# Side-chain replacements in a minibinder against NIP7

The target was 60S ribosome subunit biogenesis protein NIP7.

Target sequence: MRQLTEPETSVVFEKLAGYIGRNISFLVDNKEQPHVFRLQKDRVYYVPEHISKLATSVARCNLMSLGICLGKFTKTGKFRLHVTALPVLAQHAKYKIWIKQNGEMPFLYGNHVLKAHVGKMSDDIPEHSGVIVFSMHDVPLGFGVSAKSTSEARDLQPNGIAAFRQADIGEYLRDEDTLFT

Starting binder sequence: SIYYGYIFFYIKTIEQIVKSVKSPRKRRRLQRRADRIIARIRRRYRNDPRRQLRALFRLIPKVLAIVHKL

Every structure and every effect on binding described here was computed, not measured.

## 1. F8V, R54F and H68S

The variant carrying F8V, R54F and H68S ranked far lower than the starting design, which remained the reference. Binder Arg54 had formed a salt bridge with target Glu176 and a hydrogen bond to the Leu173 backbone, while binder His68 had hydrogen-bonded to target Glu104. Phenylalanine cannot supply arginine's polar interactions, and serine has less reach than histidine. These were plausible costs, although the variant could not be placed reliably on the target.

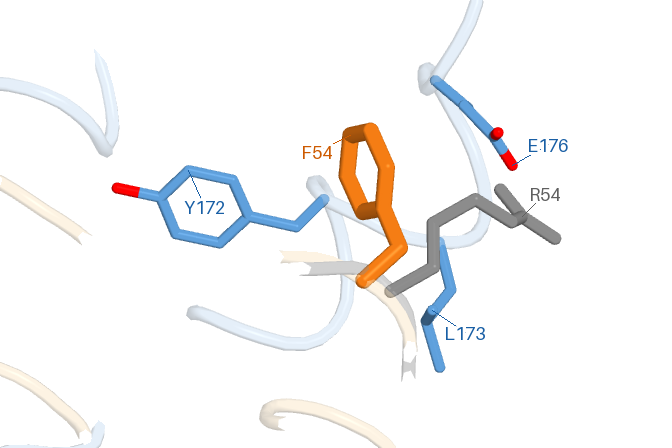
R54F near target Tyr172, Leu173 and Glu176, with the old side chain gray, the new one orange and target residues blue. In every panel, a dashed line is a polar contact in that particular model; the text counts only contacts that most of the models share.

## 2. I2R, Y6F and H68Y

Combining I2R, Y6F and H68Y greatly reduced predicted binding, leaving the reference in place. Binder Tyr6 had hydrogen-bonded to the backbones of target Cys69 and Thr84. In a shifted pose, Phe6 lay against target Thr84, Tyr172, Leu179 and Phe180, with no hydroxyl to offer. Binder Arg2 kept only Phe180 among isoleucine's target partners, while binder Tyr68 added target His137. No single replacement could be blamed.

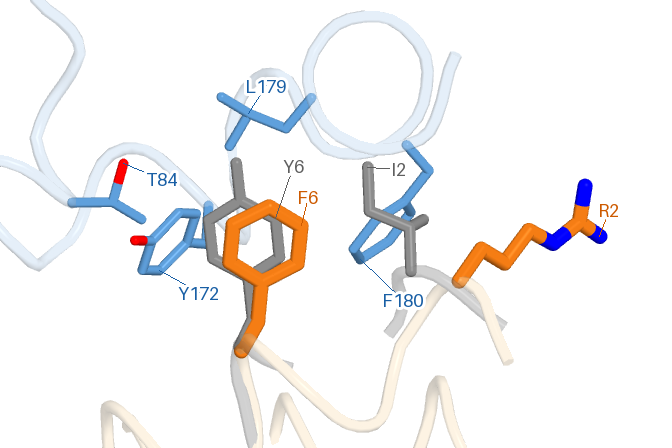
Y6F and I2R near target Thr84, Tyr172, Leu179 and Phe180, with the old binder laid onto the new pose.

## 3. Y6W, F8Y and F9W

The calculation strongly disfavored Y6W, F8Y and F9W, and none was kept. In the reference, binder Tyr6 and Phe9 both rested on target Leu63 and Pro87, whereas binder Phe8 only grazed the surface. Two tryptophans a helical turn apart may have crowded this patch, but no dependable model of the complex emerged to test that idea.

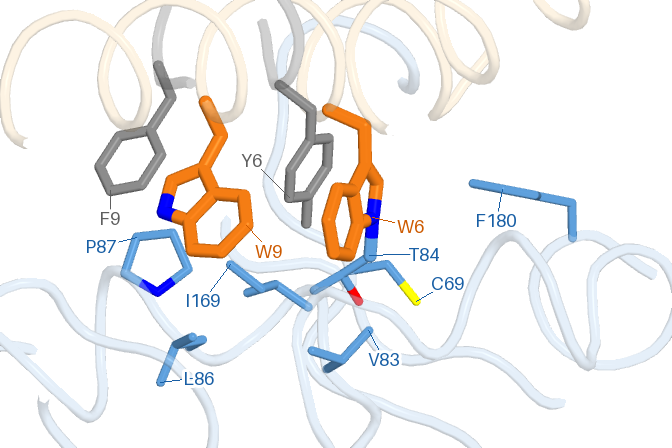
Y6W and F9W among target residues including Cys69, Thr84, Pro87 and Phe180.

## 4. Y3L, Y10W and Q16Y

With Y3L, Y10W and Q16Y, the design ranked far below the reference and was dropped. Binder Tyr3 had leaned on target Phe180, and binder Gln16 had hydrogen-bonded to the backbone of target Asp138. Binder Tyr10 had only brushed target Leu86, Pro87, Ile169 and Tyr172, but light contact need not mean room for a larger ring. The variant's placement was too uncertain to reveal a cause.

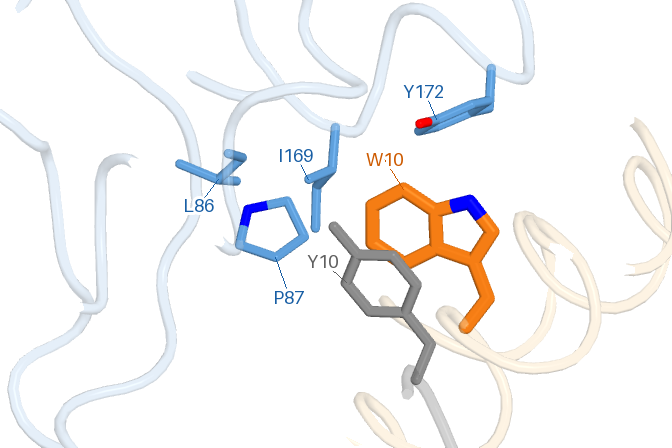
Y10W beside target Leu86, Pro87, Ile169 and Tyr172.

## 5. I2V, Y10M and F57M

Predicted binding fell sharply with I2V, Y10M and F57M, so the starting design stayed. Binder Ile2 had nestled against target Tyr45, Gly67, Ile68 and Phe180, and binder Phe57 had covered target Ile169, Tyr172 and Leu173. All the new side chains were hydrophobic, yet no convincing binding arrangement was found, suggesting that size and shape mattered too.

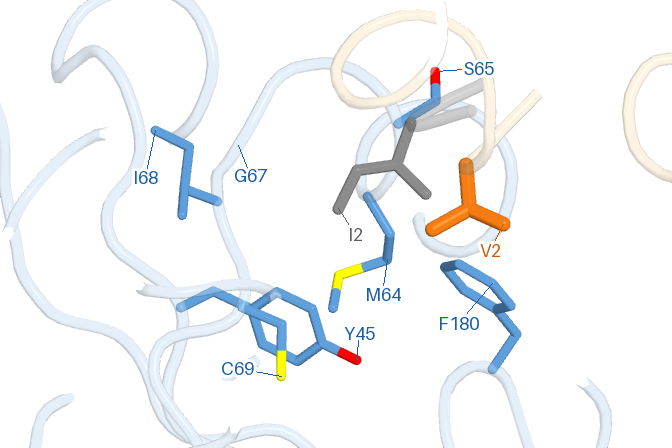
I2V with target residues including Tyr45, Gly67, Ile68 and Phe180.

## 6. I2L, R54Q and F57R

The set I2L, R54Q and F57R ranked lower than the reference and was not retained. The binder moved, and its Leu2 met target Arg43 in place of isoleucine's partners. Neutral Gln54 on the binder lacked the salt bridge to target Glu176. Binder Arg57 hydrogen-bonded to the backbone of target Gly170 but gave up Ile169 and Leu173, possibly a poor exchange for nonpolar packing.

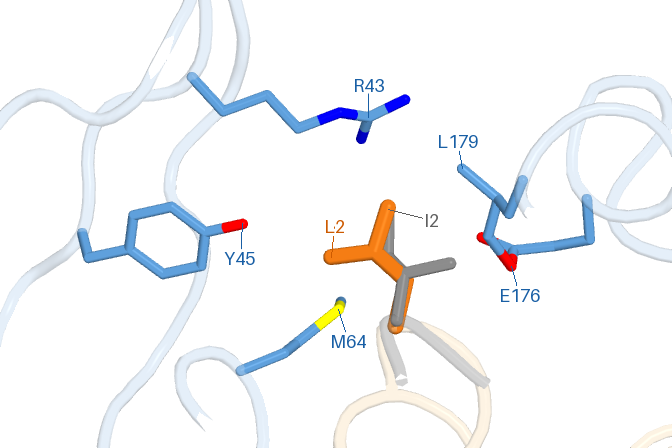
I2L near target Arg43, Tyr45 and Met64, with the old binder laid onto the new pose.

## 7. G5E, Y6N and Y10L

G5E, Y6N and Y10L together reduced predicted binding, and the reference stood. In an altered pose, binder Asn6 and Leu10 both touched target Tyr172, the asparagine adding a hydrogen bond, while binder Glu5 hardly engaged. The small amide did not reproduce tyrosine's broad contact with target Leu63, Ile68, Thr84, Pro87 and Phe180, which may have contributed to the decline.

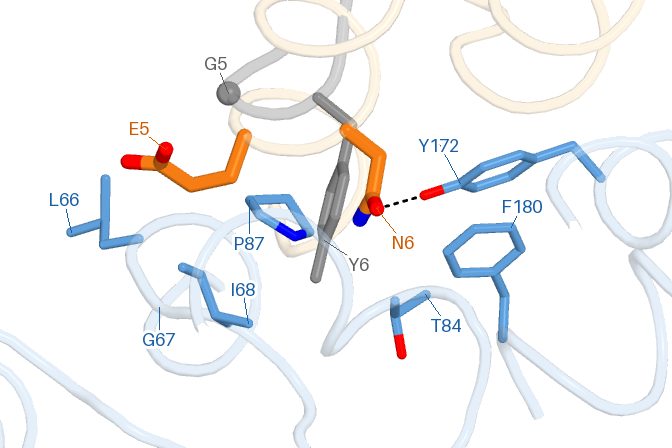
Y6N and G5E with target residues including Leu66, Ile68, Thr84 and Tyr172.

## 8. I2R, P61L and H68Y

The variant with I2R, P61L and H68Y ranked far higher and became the reference, carrying all three replacements forward. Binder Leu61 kept proline's contact with target Met105 and also reached Tyr109. Leucine suits such a nonpolar patch and, unlike proline, has a backbone NH to support the binder's third helix. Binder Tyr68 preserved the hydrogen bond to target Glu104 while lying against Gln101, Glu104 and His137. Binder Arg2 hydrogen-bonded to the backbone of target Thr178, despite the like charge of target Arg43 nearby.

The pose also changed. Binder Tyr6 lost its hydrogen bonds to the target backbone and gained target Tyr172 and Leu179. Variant 2 had shared I2R and H68Y, so the contrast pointed to gaining Leu61, keeping Tyr6, or both.

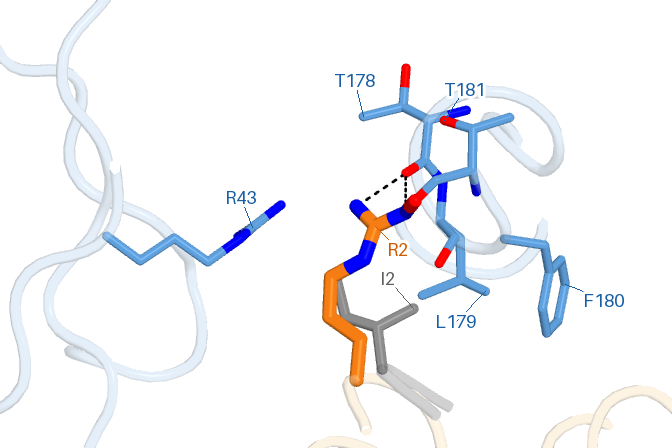
I2R near target Arg43, Thr178, Leu179 and Phe180, with the old binder laid onto the new pose.

## 9. F8L, Y10W and R54A

Against the new reference, F8L, Y10W and R54A were heavily disfavored by the calculation and were discarded. Binder Tyr10 had by then settled against target Ile169 and Tyr172, hydrogen-bonding to the Ile169 backbone, and binder Phe8 touched target Ser65. Tryptophan probably could not match tyrosine's geometry, and alanine could not keep binder Arg54's salt bridge to target Glu176. Without a trustworthy pose, the actual cause remained open.

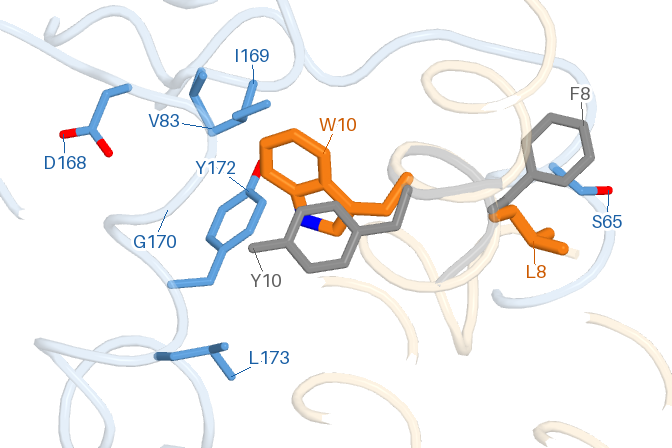
Y10W and F8L near target Ser65, Ile169 and Tyr172, with the variant laid onto the earlier design's pose.

## 10. Y6M, R50Y and L64R

Predicted binding was much reduced by Y6M, R50Y and L64R, so the reference was retained. As the binder shifted, its Arg64 formed a salt bridge with target Glu104, whereas leucine had rested on target Leu141. Binder Tyr50 found no lasting contact to replace arginine's salt bridge with target Glu176, and binder Met6 missed target Leu179. The new charge pair apparently did not offset the losses.

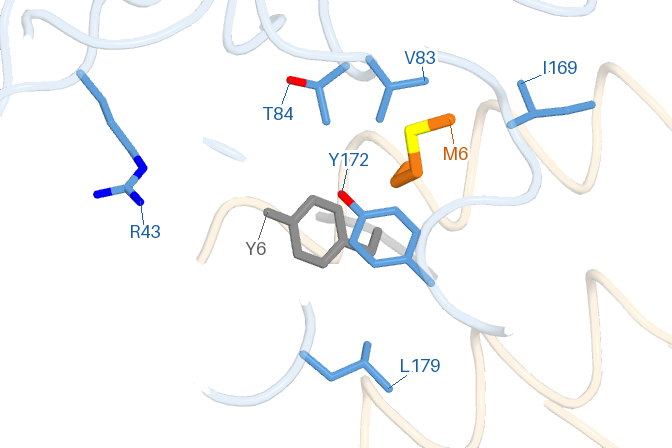
Y6M among target residues including Val83, Thr84, Tyr172 and Leu179.

## 11. Y6F, F8L and Y68R

Introducing Y6F, F8L and Y68R gave a design that ranked far lower and was set aside. Binder Phe6 lost target Thr84, while binder Leu8 still touched target Ser65. Binder Arg68 hydrogen-bonded to target Gln101 but no longer engaged Glu104, despite their opposite charges. Tyrosine's rigid ring may have positioned a hydrogen-bond donor better than arginine's flexible chain did.

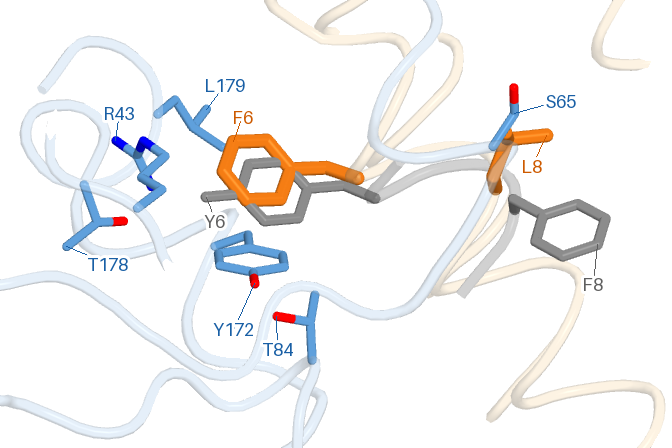
Y6F and F8L with target residues including Ser65, Thr84, Tyr172 and Leu179.

## 12. Y4M, F9L and I38V

Y4M, F9L and I38V improved predicted binding, and this variant became the reference. Binder Leu9 kept target Val83, Pro87 and Ile169 but dropped phenylalanine's contacts with Thr84 and Leu86. Elsewhere, binder Tyr6 gained target Val83 and binder Ile60 gained target Ile169, although binder Arg2 lost its hydrogen bond. The smaller leucine may have let its neighbors settle closer. Binder positions 4 and 38 had no consistent target contact before or after, but could have contributed indirectly.

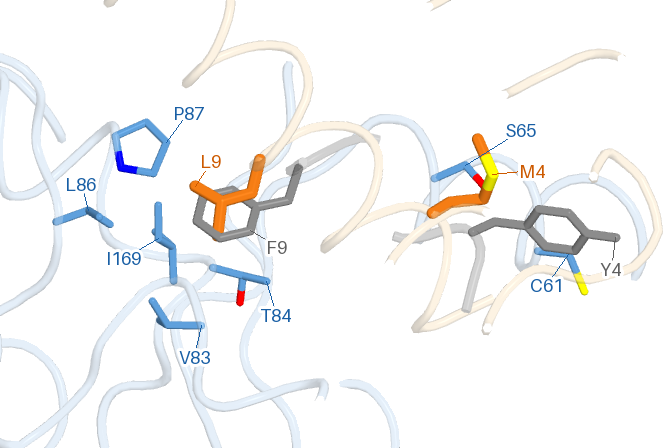
F9L and Y4M with target residues including Ser65, Val83, Pro87 and Ile169.

## 13. Y6F, L53V and Y68R

The combination of Y6F, L53V and Y68R was strongly disfavored by the calculation and was not adopted. Binder Phe6 kept tyrosine's partners and added target Leu179, and binder Val53 still met target Tyr172, so those contacts explained little. The visible losses lay further along the third helix. Binder Arg68 held only target Gln101, binder Leu61 lost target Tyr109, and binder Leu64 lost target Val139 and Leu141.

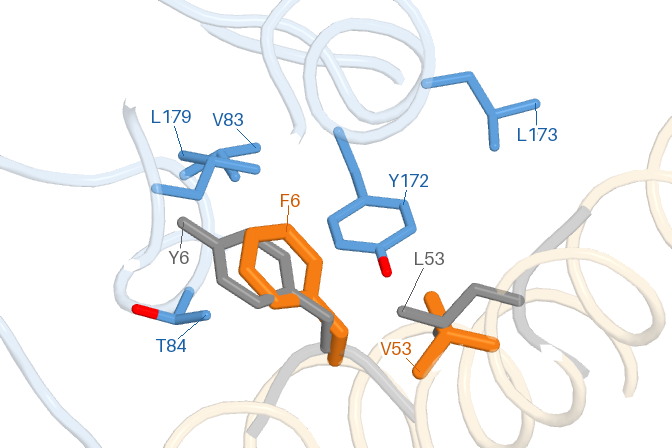
Y6F and L53V beside target Val83, Thr84, Tyr172, Leu173 and Leu179.

## 14. Y3L, Q16L and L61V

Predicted binding was essentially unchanged by Y3L, Q16L and L61V, and the reference was kept. Binder Leu3 retained target Tyr172 but not Phe180, and binder Leu16 touched target Pro140 as glutamine had. Binder Val61 met target Met105 without reaching Tyr109, while binder Leu53 gained target Leu173. The Tyr109 contact therefore seemed dispensable, at least in this combination.

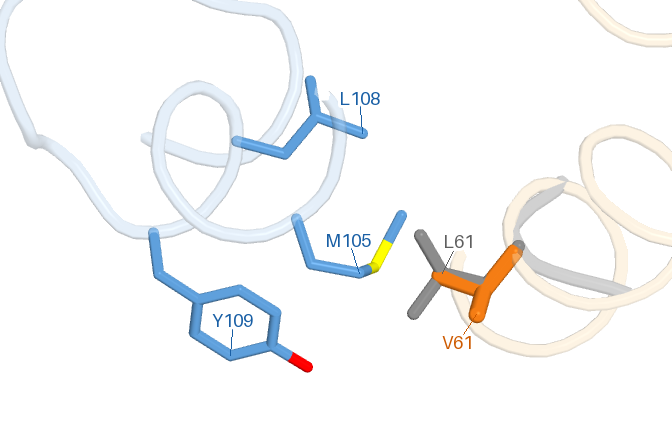
L61V beside target Met105, Leu108 and Tyr109.

## 15. Y3V, T13I and Q16L

With Y3V, T13I and Q16L, the variant ranked lower and did not replace the reference. Binder Ile13 reached target Ile169, but binder Leu9 lost that same partner, suggesting that one contact had displaced another. Binder Val3 lacked target Phe180, and binder Leu61 slipped off target Tyr109. Since Q16L had also appeared in the neutral variant 14, Y3V or T13I seemed the likelier cause.

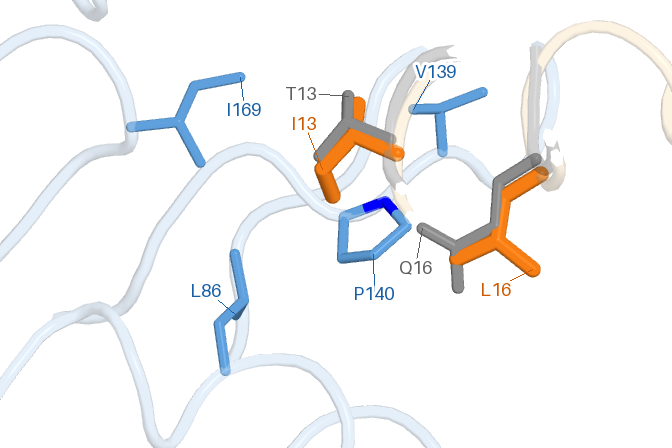
T13I and Q16L near target Leu86, Val139, Pro140 and Ile169.

## What the predictions favored against NIP7

The best design was variant 12, which ranked far higher than the start and had a confidently modelled interface. It carried I2R, Y4M, F9L, I38V, P61L and H68Y.

Final binder sequence: SRYMGYIFLYIKTIEQIVKSVKSPRKRRRLQRRADRIVARIRRRYRNDPRRQLRALFRLILKVLAIVYKL

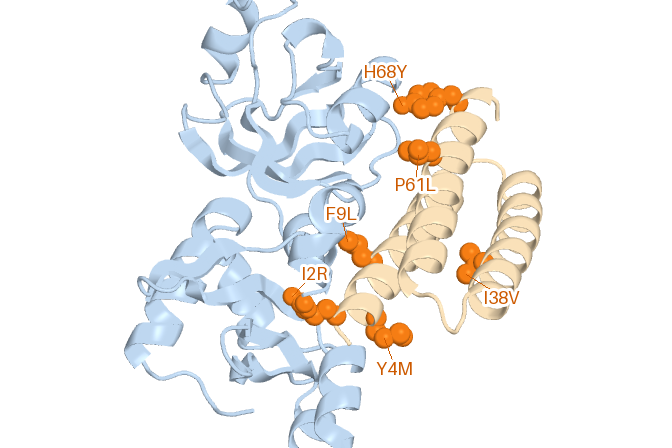
The whole final complex, with the target pale blue, the binder pale orange and side chains that differ from the start as orange spheres.

The predictions favored a largely hydrophobic face built from the binder's first and third helices. Because replacements always came in groups, the preferences at individual positions remained inferences.

On the first helix, the favored design set Tyr6 against target Val83, Thr84 and Tyr172, and a medium-sized nonpolar Leu9 against target Val83, Pro87 and Ile169. Binder Tyr10 supplied both packing and a hydrogen bond at target Ile169. On the third helix, nonpolar Leu53, Phe57 and Ile60 covered the target's Ile169 to Leu173 stretch, with positively charged binder Arg50 and Arg54 paired to target Glu176. Further along, the predictions favored an aliphatic residue at binder position 61 against target Met105, leucine at 64 against target Val139 and Leu141, and tyrosine at 68 hydrogen-bonded to target Glu104. Binder positions 3 and 16 appeared more forgiving, accepting leucine in one combination.

The calculation disfavored every variant that replaced binder Tyr6, Tyr10, Arg50, Arg54 or Phe57, or that put tryptophan at position 9 or arginine or serine at 68. It argued against enlarging the first helix's aromatic rings, and against giving up tyrosines or salt bridges that already fitted for a new contact elsewhere.